# Reshaping a minibinder's interface with a DUF2007 protein

The starting design was a 94-residue minibinder set against a DUF2007 domain-containing protein from Flavobacteriaceae.

Target sequence: MNATYVKLFTDTNIIVHGLQHLLDKENIKYIIKDRFESARLGGFGESMGAVELHVLNDDLETAEKILSTYKEKINS

Starting binder: SIFLINVAELPKVADQFKKNLEKELGADVDVEVKEKKDEVDIKIEIEKFGKKGKLEVRVKKSDGKFMFDVEEKNGEITLTFIGNGKTKTLTITN

Structure prediction before any mutation:
């Protein structure tokens, strides 16, 4: 009923792209928000993950399970 | 299984990557890596079910990392390259 997108995950382009691939396989809709330009720093250090992935609140529980498994695989 | 790979390390770990793919796919795998000035060319040949498949991709060194999603399911193997702004898939079906 309430089609509200909420932020699920923020990381670099390639890490988020991998998650997009997995969500596509499960037919979960998402929106990508590229925050890199607004996070570009003029001398304060490196940007830390600038691409956001948002999912519908109704899909959040399923997407979080997919995300949890994904994180385990890429950090092992 | 997902393999997150550092572009700079791939030439050094190509043999281990080959072995990991063989284990995951239950297949004969050959991995050829050609390092160029700004890119790494990756050629993967897979043989299973009496069939051969080939996946060839180029990855910019500036991309830093890329992924392979490797799956065996229902008499089918799937190898998917996930890079910056692109994907490419090899499927071999029994």

All structures and binding changes here were computed, not measured.

The binder laid its strands across a mostly helical surface. On strand 1, Ile2 rested on target Leu22, Tyr70 and Lys73, and Leu4 on target Ile15 and Ile74. On strand 5, Met67 covered target Ile15, Gly18 and Tyr70. Binder Asp69 leaned on target His21 and hydrogen-bonded to it, while both Asp69 and Glu71 formed salt bridges with target Lys25. On strand 6, Thr80 met target His21, Ile82 lay against target His17, Gly18 and His21, and Gly83 made a backbone hydrogen bond to target His17.

Each variant added swaps to the running best binder, and they were carried forward only if the prediction improved.

## 1. p.Gly64Arg

With p.Gly64Arg, predicted binding went up, and the variant became the running best. Neither glycine nor arginine held a steady target contact from this loop. Elsewhere, binder Met67 gained packing against target Ile14, and binder Gly83 lost its hydrogen bond. These contacts did not clearly explain the gain.

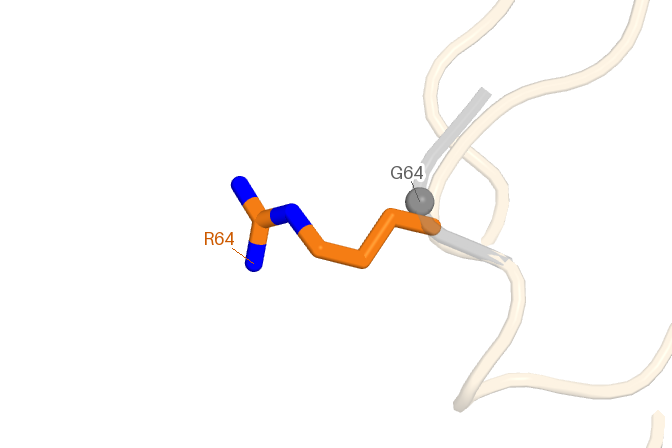
The p.Gly64Arg swap, old residue in gray and new in orange, with no target residue (otherwise blue) near enough to draw. Throughout, dashed lines are the polar contacts of just the one model drawn; the text counts only contacts that most of the models share.

## 2. p.Leu4Ile, p.Val7Ile and p.Lys86Tyr

The variant with p.Leu4Ile, p.Val7Ile and p.Lys86Tyr underperformed the running best in modelled binding. Binder position 4 traded target Ile15 for Ile74, position 7 still had no lasting contact, and position 86 still only grazed target His17. Binder Gly83 recovered its hydrogen bond, but binder Ile2 left target Lys73 and binder Met67 left target Ile14. The lost packing may have outweighed the restored bond.

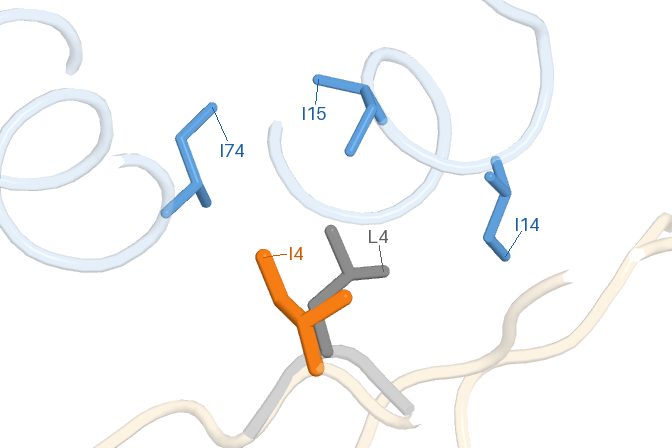
The p.Leu4Ile swap beside target Ile14, Ile15 and Ile74.

## 3. p.Ile2Gln, p.Phe66Val and p.Ile82Gln

The prediction for p.Ile2Gln, p.Phe66Val and p.Ile82Gln was that binding was far down. The variant could not be placed reliably on the target. Binder Phe66 had only brushed target Ile14, but the two isoleucines had supplied packing around target Leu22 and His21. Putting polar amides at both sites was a plausible cause.

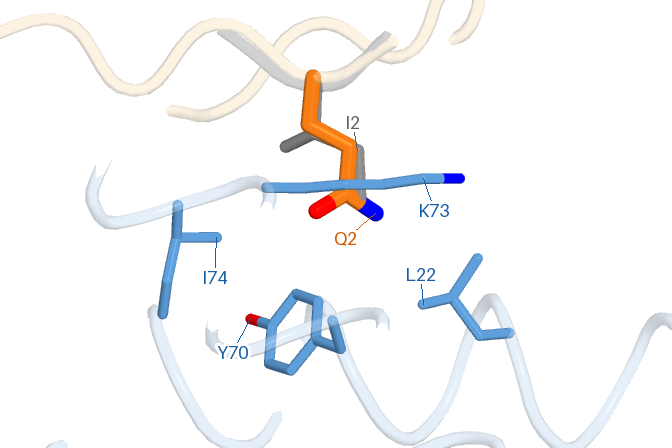
The p.Ile2Gln swap, laid onto the earlier pose, with target Leu22, Tyr70, Lys73 and Ile74.

## 4. p.Leu4Tyr, p.Asp69Leu and p.Glu71Asp

With p.Leu4Tyr, p.Asp69Leu and p.Glu71Asp swapped in, the design ended up a far weaker predicted binder. No trustworthy pose emerged. Leucine could not reproduce binder Asp69's polar bonds to target His21 and Lys25, and a shorter acid at position 71 may have fallen short of that lysine. Tyrosine also added bulk where binder Leu4 had met target Ile15. Any of these could have contributed.

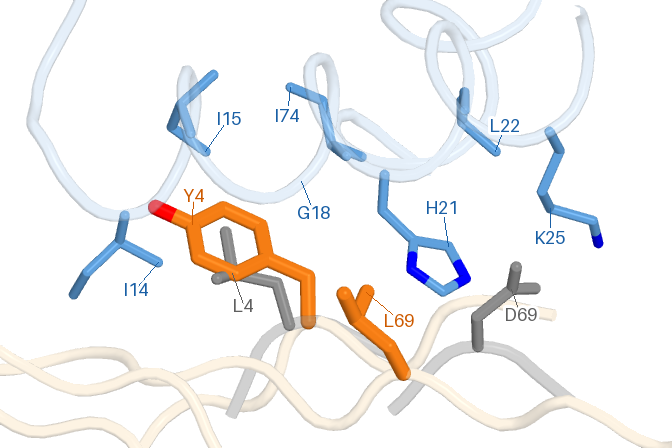
The p.Asp69Leu and p.Leu4Tyr swaps among target residues including Ile15, His21, Lys25 and Ile74.

## 5. p.Ile2Val, p.Asp69Tyr and p.Gly85Leu

Incorporating p.Ile2Val, p.Asp69Tyr and p.Gly85Leu sharply reduced computed affinity. Binder Tyr69 abandoned target His21 and Lys25 for Leu22 and Lys73, hydrogen-bonding to the latter. The smaller binder Val2 touched target Lys73 and Ile74 but no longer Leu22 or Tyr70, while position 85 remained marginal. New hydrogen bonds from binder Gly83 and Asn84 to target His17 and Asn13 apparently could not offset the lost salt bridge and packing.

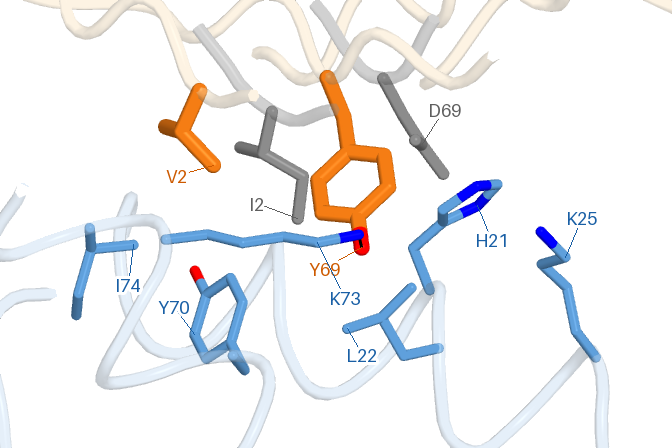
The p.Asp69Tyr and p.Ile2Val swaps with target His21, Leu22, Lys25, Tyr70, Lys73 and Ile74.

## 6. p.Leu4Ile, p.Glu9Asn and p.Lys65Ala

Together, p.Leu4Ile, p.Glu9Asn and p.Lys65Ala were expected to strengthen the complex greatly, and all three joined p.Gly64Arg in the running best.

The binder shifted on the target. Its residue 4 moved from target Ile15 to Leu22, Tyr70 and Lys73, while its Ile2 gave up the latter two and reached target Lys25. Binder Asn9 hydrogen-bonded to the backbone of target Ser76, whereas glutamate had lacked a steady partner. Binder Ala65 tucked against target Ile74, whereas lysine had merely skimmed target Ile14.

Unchanged residues also found partners. Binder Asn6 bonded to the backbone of target Ile74, binder Asp63 settled on target Ile14, and binder Arg64 lay on target Ile15 with a salt bridge to target Asp11. No single swap could be credited, and p.Leu4Ile had already appeared in a losing combination.

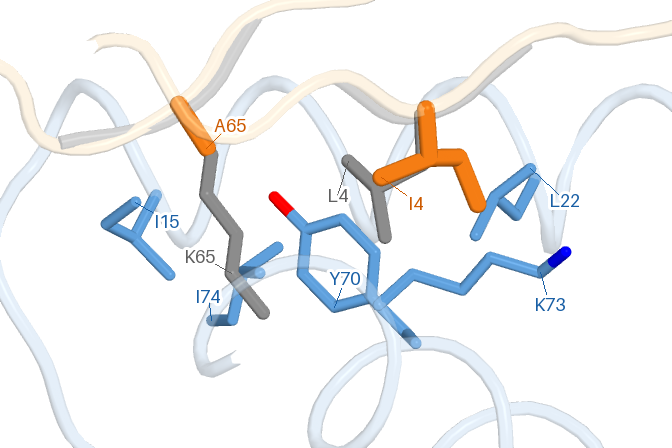
The p.Leu4Ile and p.Lys65Ala swaps, old binder laid onto the new pose, with target Ile15, Leu22, Tyr70, Lys73 and Ile74.

## 7. p.Asp69Glu

What happened with p.Asp69Glu was that predicted binding went down steeply. Glutamate kept the hydrogen bond to target His21 and the salt bridge to target Lys25, but its packing moved from the histidine to the lysine. Binder Glu71 lost its own salt bridge, and binder Met67 and Ile82 lost target Tyr70 and His17, respectively. One extra methylene seemed enough to unsettle the neighbors despite the conserved charge.

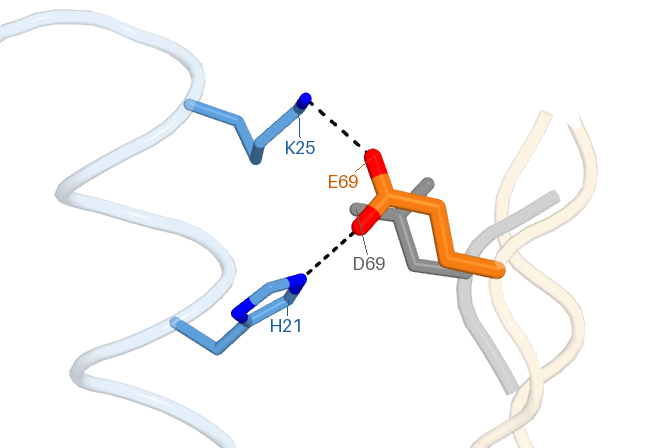
The p.Asp69Glu swap with target His21 and Lys25.

## 8. p.Asp63Glu

The p.Asp63Glu variant's modelled binding fell far short of the running best. Both acids rested on target Ile14, and no other contact changed, so the contacts left this large loss unexplained.

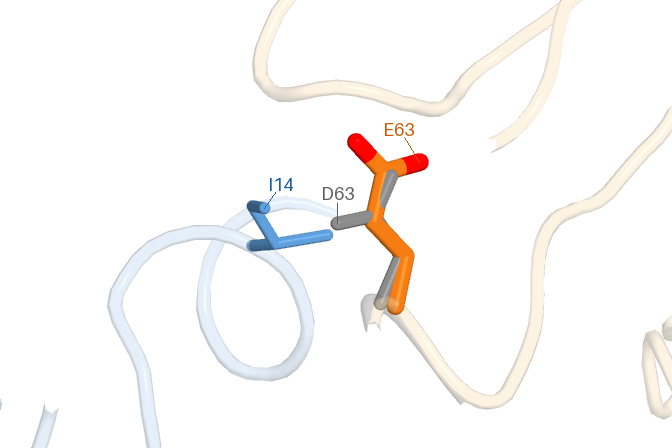
The p.Asp63Glu swap beside target Ile14.

## 9. p.Ile4Phe, p.Val59Gly and p.Ile82Thr

The computed call for p.Ile4Phe, p.Val59Gly and p.Ile82Thr was that binding was sharply down. With no dependable pose, causes could only be inferred. Phenylalanine may have crowded binder Ile4's site on target Leu22, Tyr70 and Lys73, and threonine offered target His17 and His21 less nonpolar surface. Binder Val59 had made no steady target contact, but glycine could have loosened its strand.

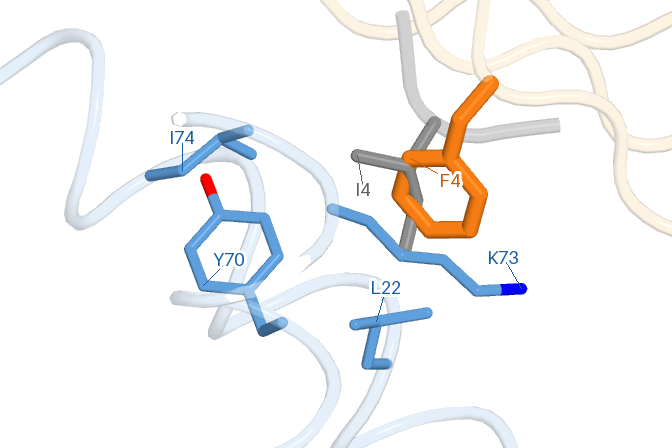
The p.Ile4Phe swap with target Leu22, Tyr70, Lys73 and Ile74.

## 10. p.Arg64His

Swapping in p.Arg64His left a much weaker predicted binder. Histidine, shorter and mostly uncharged, kept neither the salt bridge to target Asp11 nor the packing on target Ile15. The binder moved, its Ile2 sliding from target Leu22 and Lys25 to Tyr70 and Lys73, and its Ile4 exchanging target Tyr70 for Ile74. This lone swap suggested that arginine helped hold the whole pose.

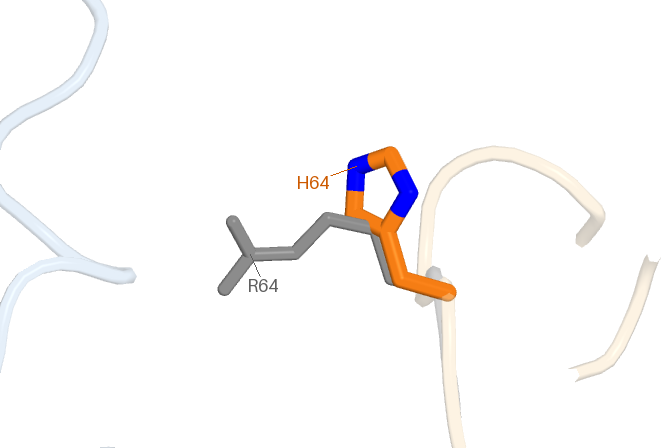
The p.Arg64His swap, old binder laid onto the new pose, with no target residue in drawing range.

## 11. p.Ile4Lys

Incorporating p.Ile4Lys was predicted to reduce affinity greatly. Lysine left target Leu22, Tyr70 and Lys73 and touched only target Ile74. In the altered pose, binder Ile2 took over target Tyr70 and Lys73, and binder Asn6 and Asn9 lost their bonds to the target backbone. A positive charge probably suited this largely hydrophobic, lysine-edged patch poorly.

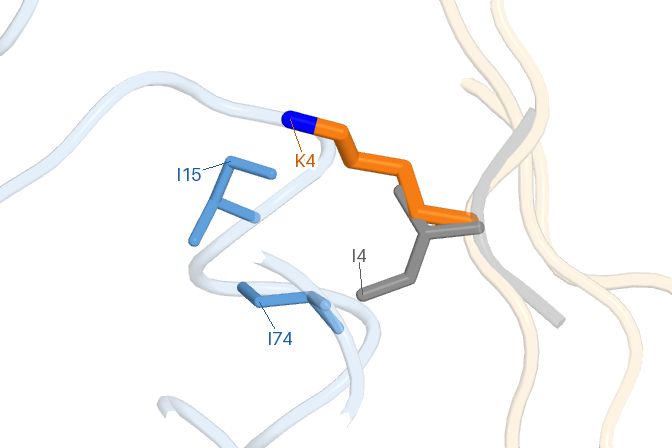
The p.Ile4Lys swap, old binder laid onto the new pose, with target Ile15 and Ile74.

## 12. p.Asp15Gly

The p.Asp15Gly swap was expected to leave the complex essentially unchanged, and it was not kept. Neither residue engaged the target steadily from this position in binder helix 1, which likely explained the tolerance.

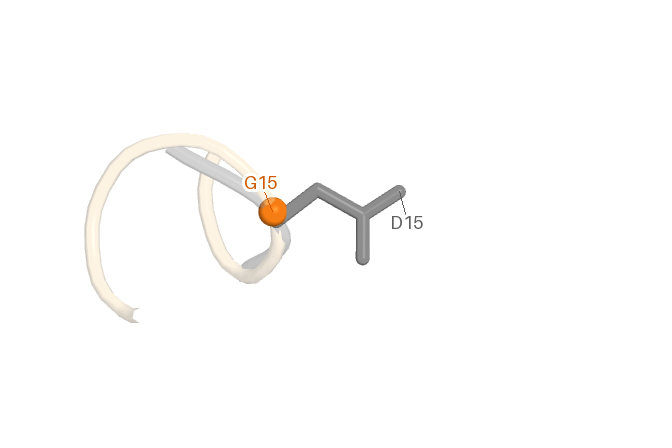
The p.Asp15Gly swap, with no target residue close enough to show.

## 13. p.Ile4Phe, p.Lys34Glu and p.Ile82Ala

With p.Ile4Phe, p.Lys34Glu and p.Ile82Ala, computed binding went far down. The binder's placement became uncertain. As in variant 9, a bulky ring at position 4 accompanied a smaller residue at position 82, possibly spoiling both packing sites. Binder Lys34 had lacked a steady target partner, though an effect of reversing its charge could not be excluded.

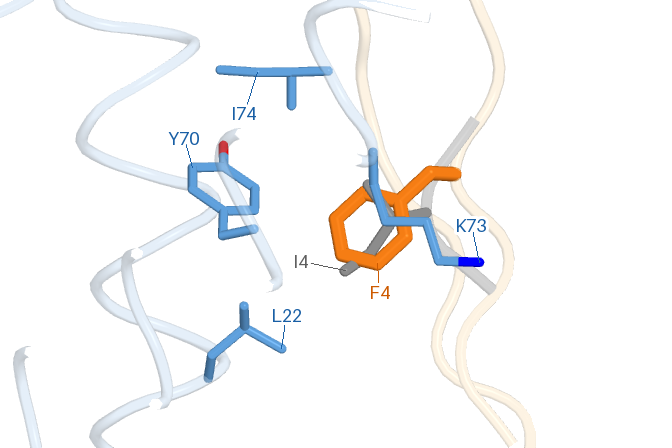
The p.Ile4Phe swap amid target Leu22, Tyr70, Lys73 and Ile74.

## 14. p.Asn6Gln, p.Arg64Phe and p.Gly85Tyr

The variant carrying p.Asn6Gln, p.Arg64Phe and p.Gly85Tyr greatly underperformed the running best in predicted binding. Binder Gln6 lost hold of target Ile74, binder Phe64 lost target Asp11 and Ile15, and binder Tyr85 only brushed target Asn13 and His17. The binder repositioned, and its Ile4 slipped off target Tyr70 and Lys73. Either lost attachment, at position 6 or 64, might have prompted the move.

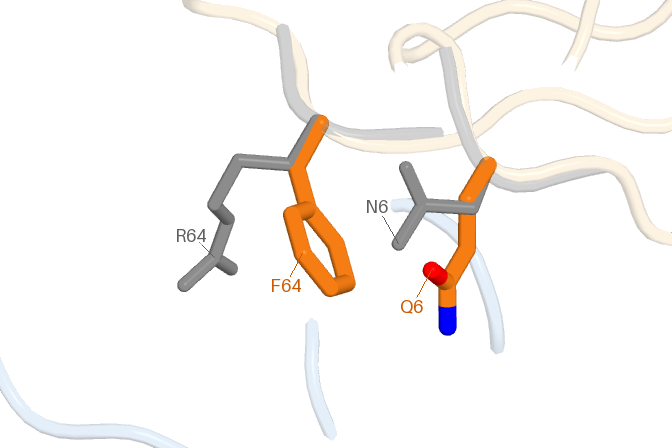
The p.Asn6Gln and p.Arg64Phe swaps, old binder laid onto the new pose, with no target residue near enough to draw.

## 15. p.Ile2Ala, p.Arg64Lys and p.Asn84His

For p.Ile2Ala, p.Arg64Lys and p.Asn84His, the modelled verdict was that binding was steeply down. No convincing arrangement of the complex was found. Alanine offered target Leu22 and Lys25 little surface, and lysine retained the charge but not the forked guanidinium group that had paired with target Asp11. Binder Asn84 had scarcely reached target Ile14. Whether lysine alone would serve remained unknown.

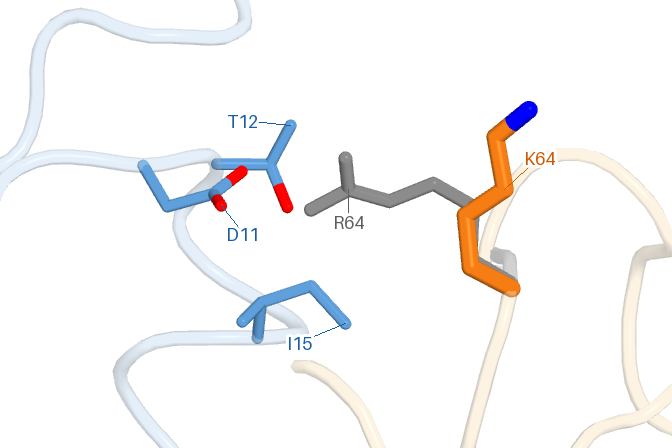
The p.Arg64Lys swap, laid onto the earlier pose, with target Asp11, Thr12 and Ile15.

## 16. p.Arg64Val

With p.Arg64Val swapped in, the design was predicted to end up a far weaker binder. Valine held neither target Asp11 nor Ile15. The pose changed, moving binder Ile2 from target Leu22 and Lys25 to Tyr70, Lys73 and Ile74, and taking binder Ile4 off target Tyr70. As with histidine, the loop appeared to miss arginine's reach and charge.

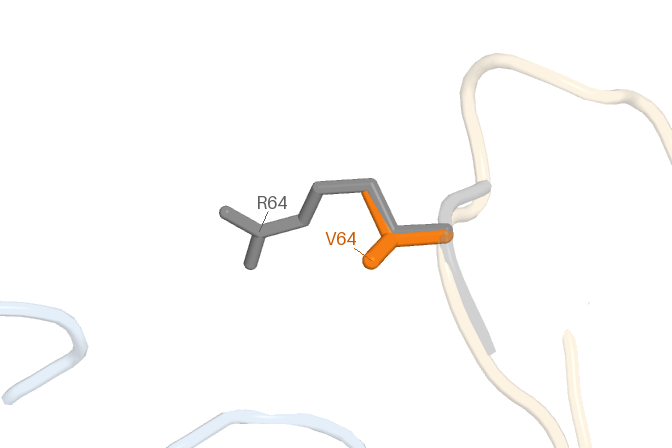
The p.Arg64Val swap, old binder laid onto the new pose, with no target residue close enough to appear.

## 17. p.Ile2Ser, p.Ile4Leu and p.Asp69Asn

Incorporating p.Ile2Ser, p.Ile4Leu and p.Asp69Asn greatly reduced expected affinity. The pose was too uncertain to assign contacts. Serine removed hydrophobic surface that had faced target Leu22, leucine altered the branching beside target Tyr70, and asparagine erased a charge that had paired with target Lys25. Their shares of the loss could not be separated.

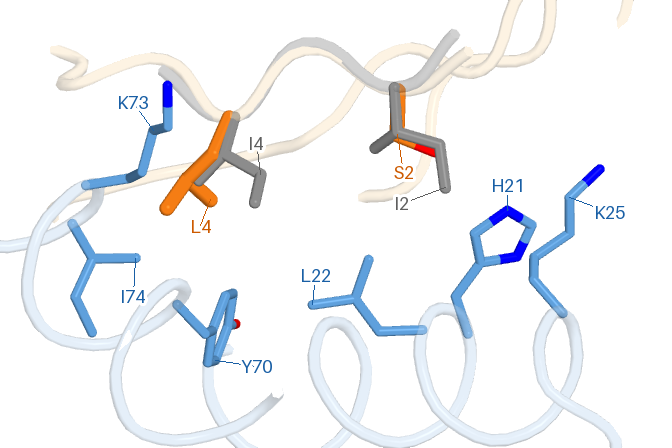
The p.Ile4Leu and p.Ile2Ser swaps, laid onto the earlier pose, with target His21, Leu22, Lys25, Tyr70, Lys73 and Ile74.

## The overall best and the target's preferences

Variant 6 was the overall best, carrying p.Leu4Ile, p.Glu9Asn, p.Gly64Arg and p.Lys65Ala. Its predicted binding far exceeded that of the start, and its interface was modelled with confidence.

Final binder: SIFIINVANLPKVADQFKKNLEKELGADVDVEVKEKKDEVDIKIEIEKFGKKGKLEVRVKKSDRAFMFDVEEKNGEITLTFIGNGKTKTLTITN

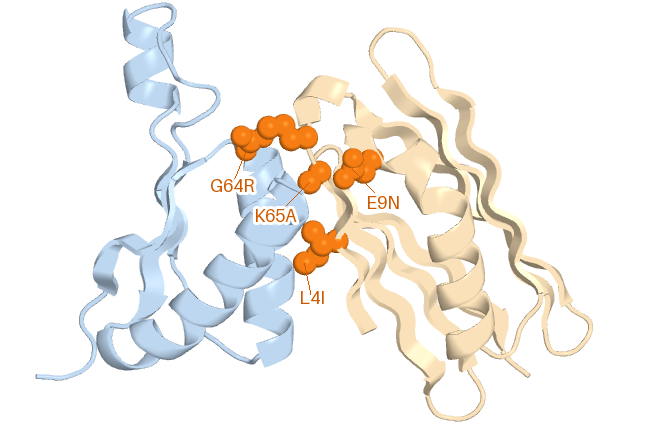
The whole final complex, target in pale blue and binder in pale orange, with side chains that differ from the start as orange spheres.

The predictions favored a hydrophobic center, with binder Ile2 on target Leu22 and Lys25, binder Ile4 on target Leu22, Tyr70 and Lys73, binder Met67 across target Gly18, His21, Leu22 and Tyr70, and binder Ile82 on target His17 and His21. The small binder Ala65 met target Ile74. Among these positions, only 4 was tested alone.

Around that center, they favored polar side chains of particular lengths: a long, positive Arg64 for target Asp11, a short Asp63 against target Ile14, and a short Asp69 for target His21 and Lys25, with binder Glu71 sharing the lysine. Binder Asn6 and Asn9 added bonds to the backbone near the target's C-terminus, though their separate value was untested.

The predictions argued most clearly against lysine at binder position 4, histidine or valine at 64, and even the conservative glutamate at 63 or 69. Combinations that made position 2 or 82 smaller or more polar, put an aromatic ring at 4, or removed the charge at 69 were also strongly disfavored.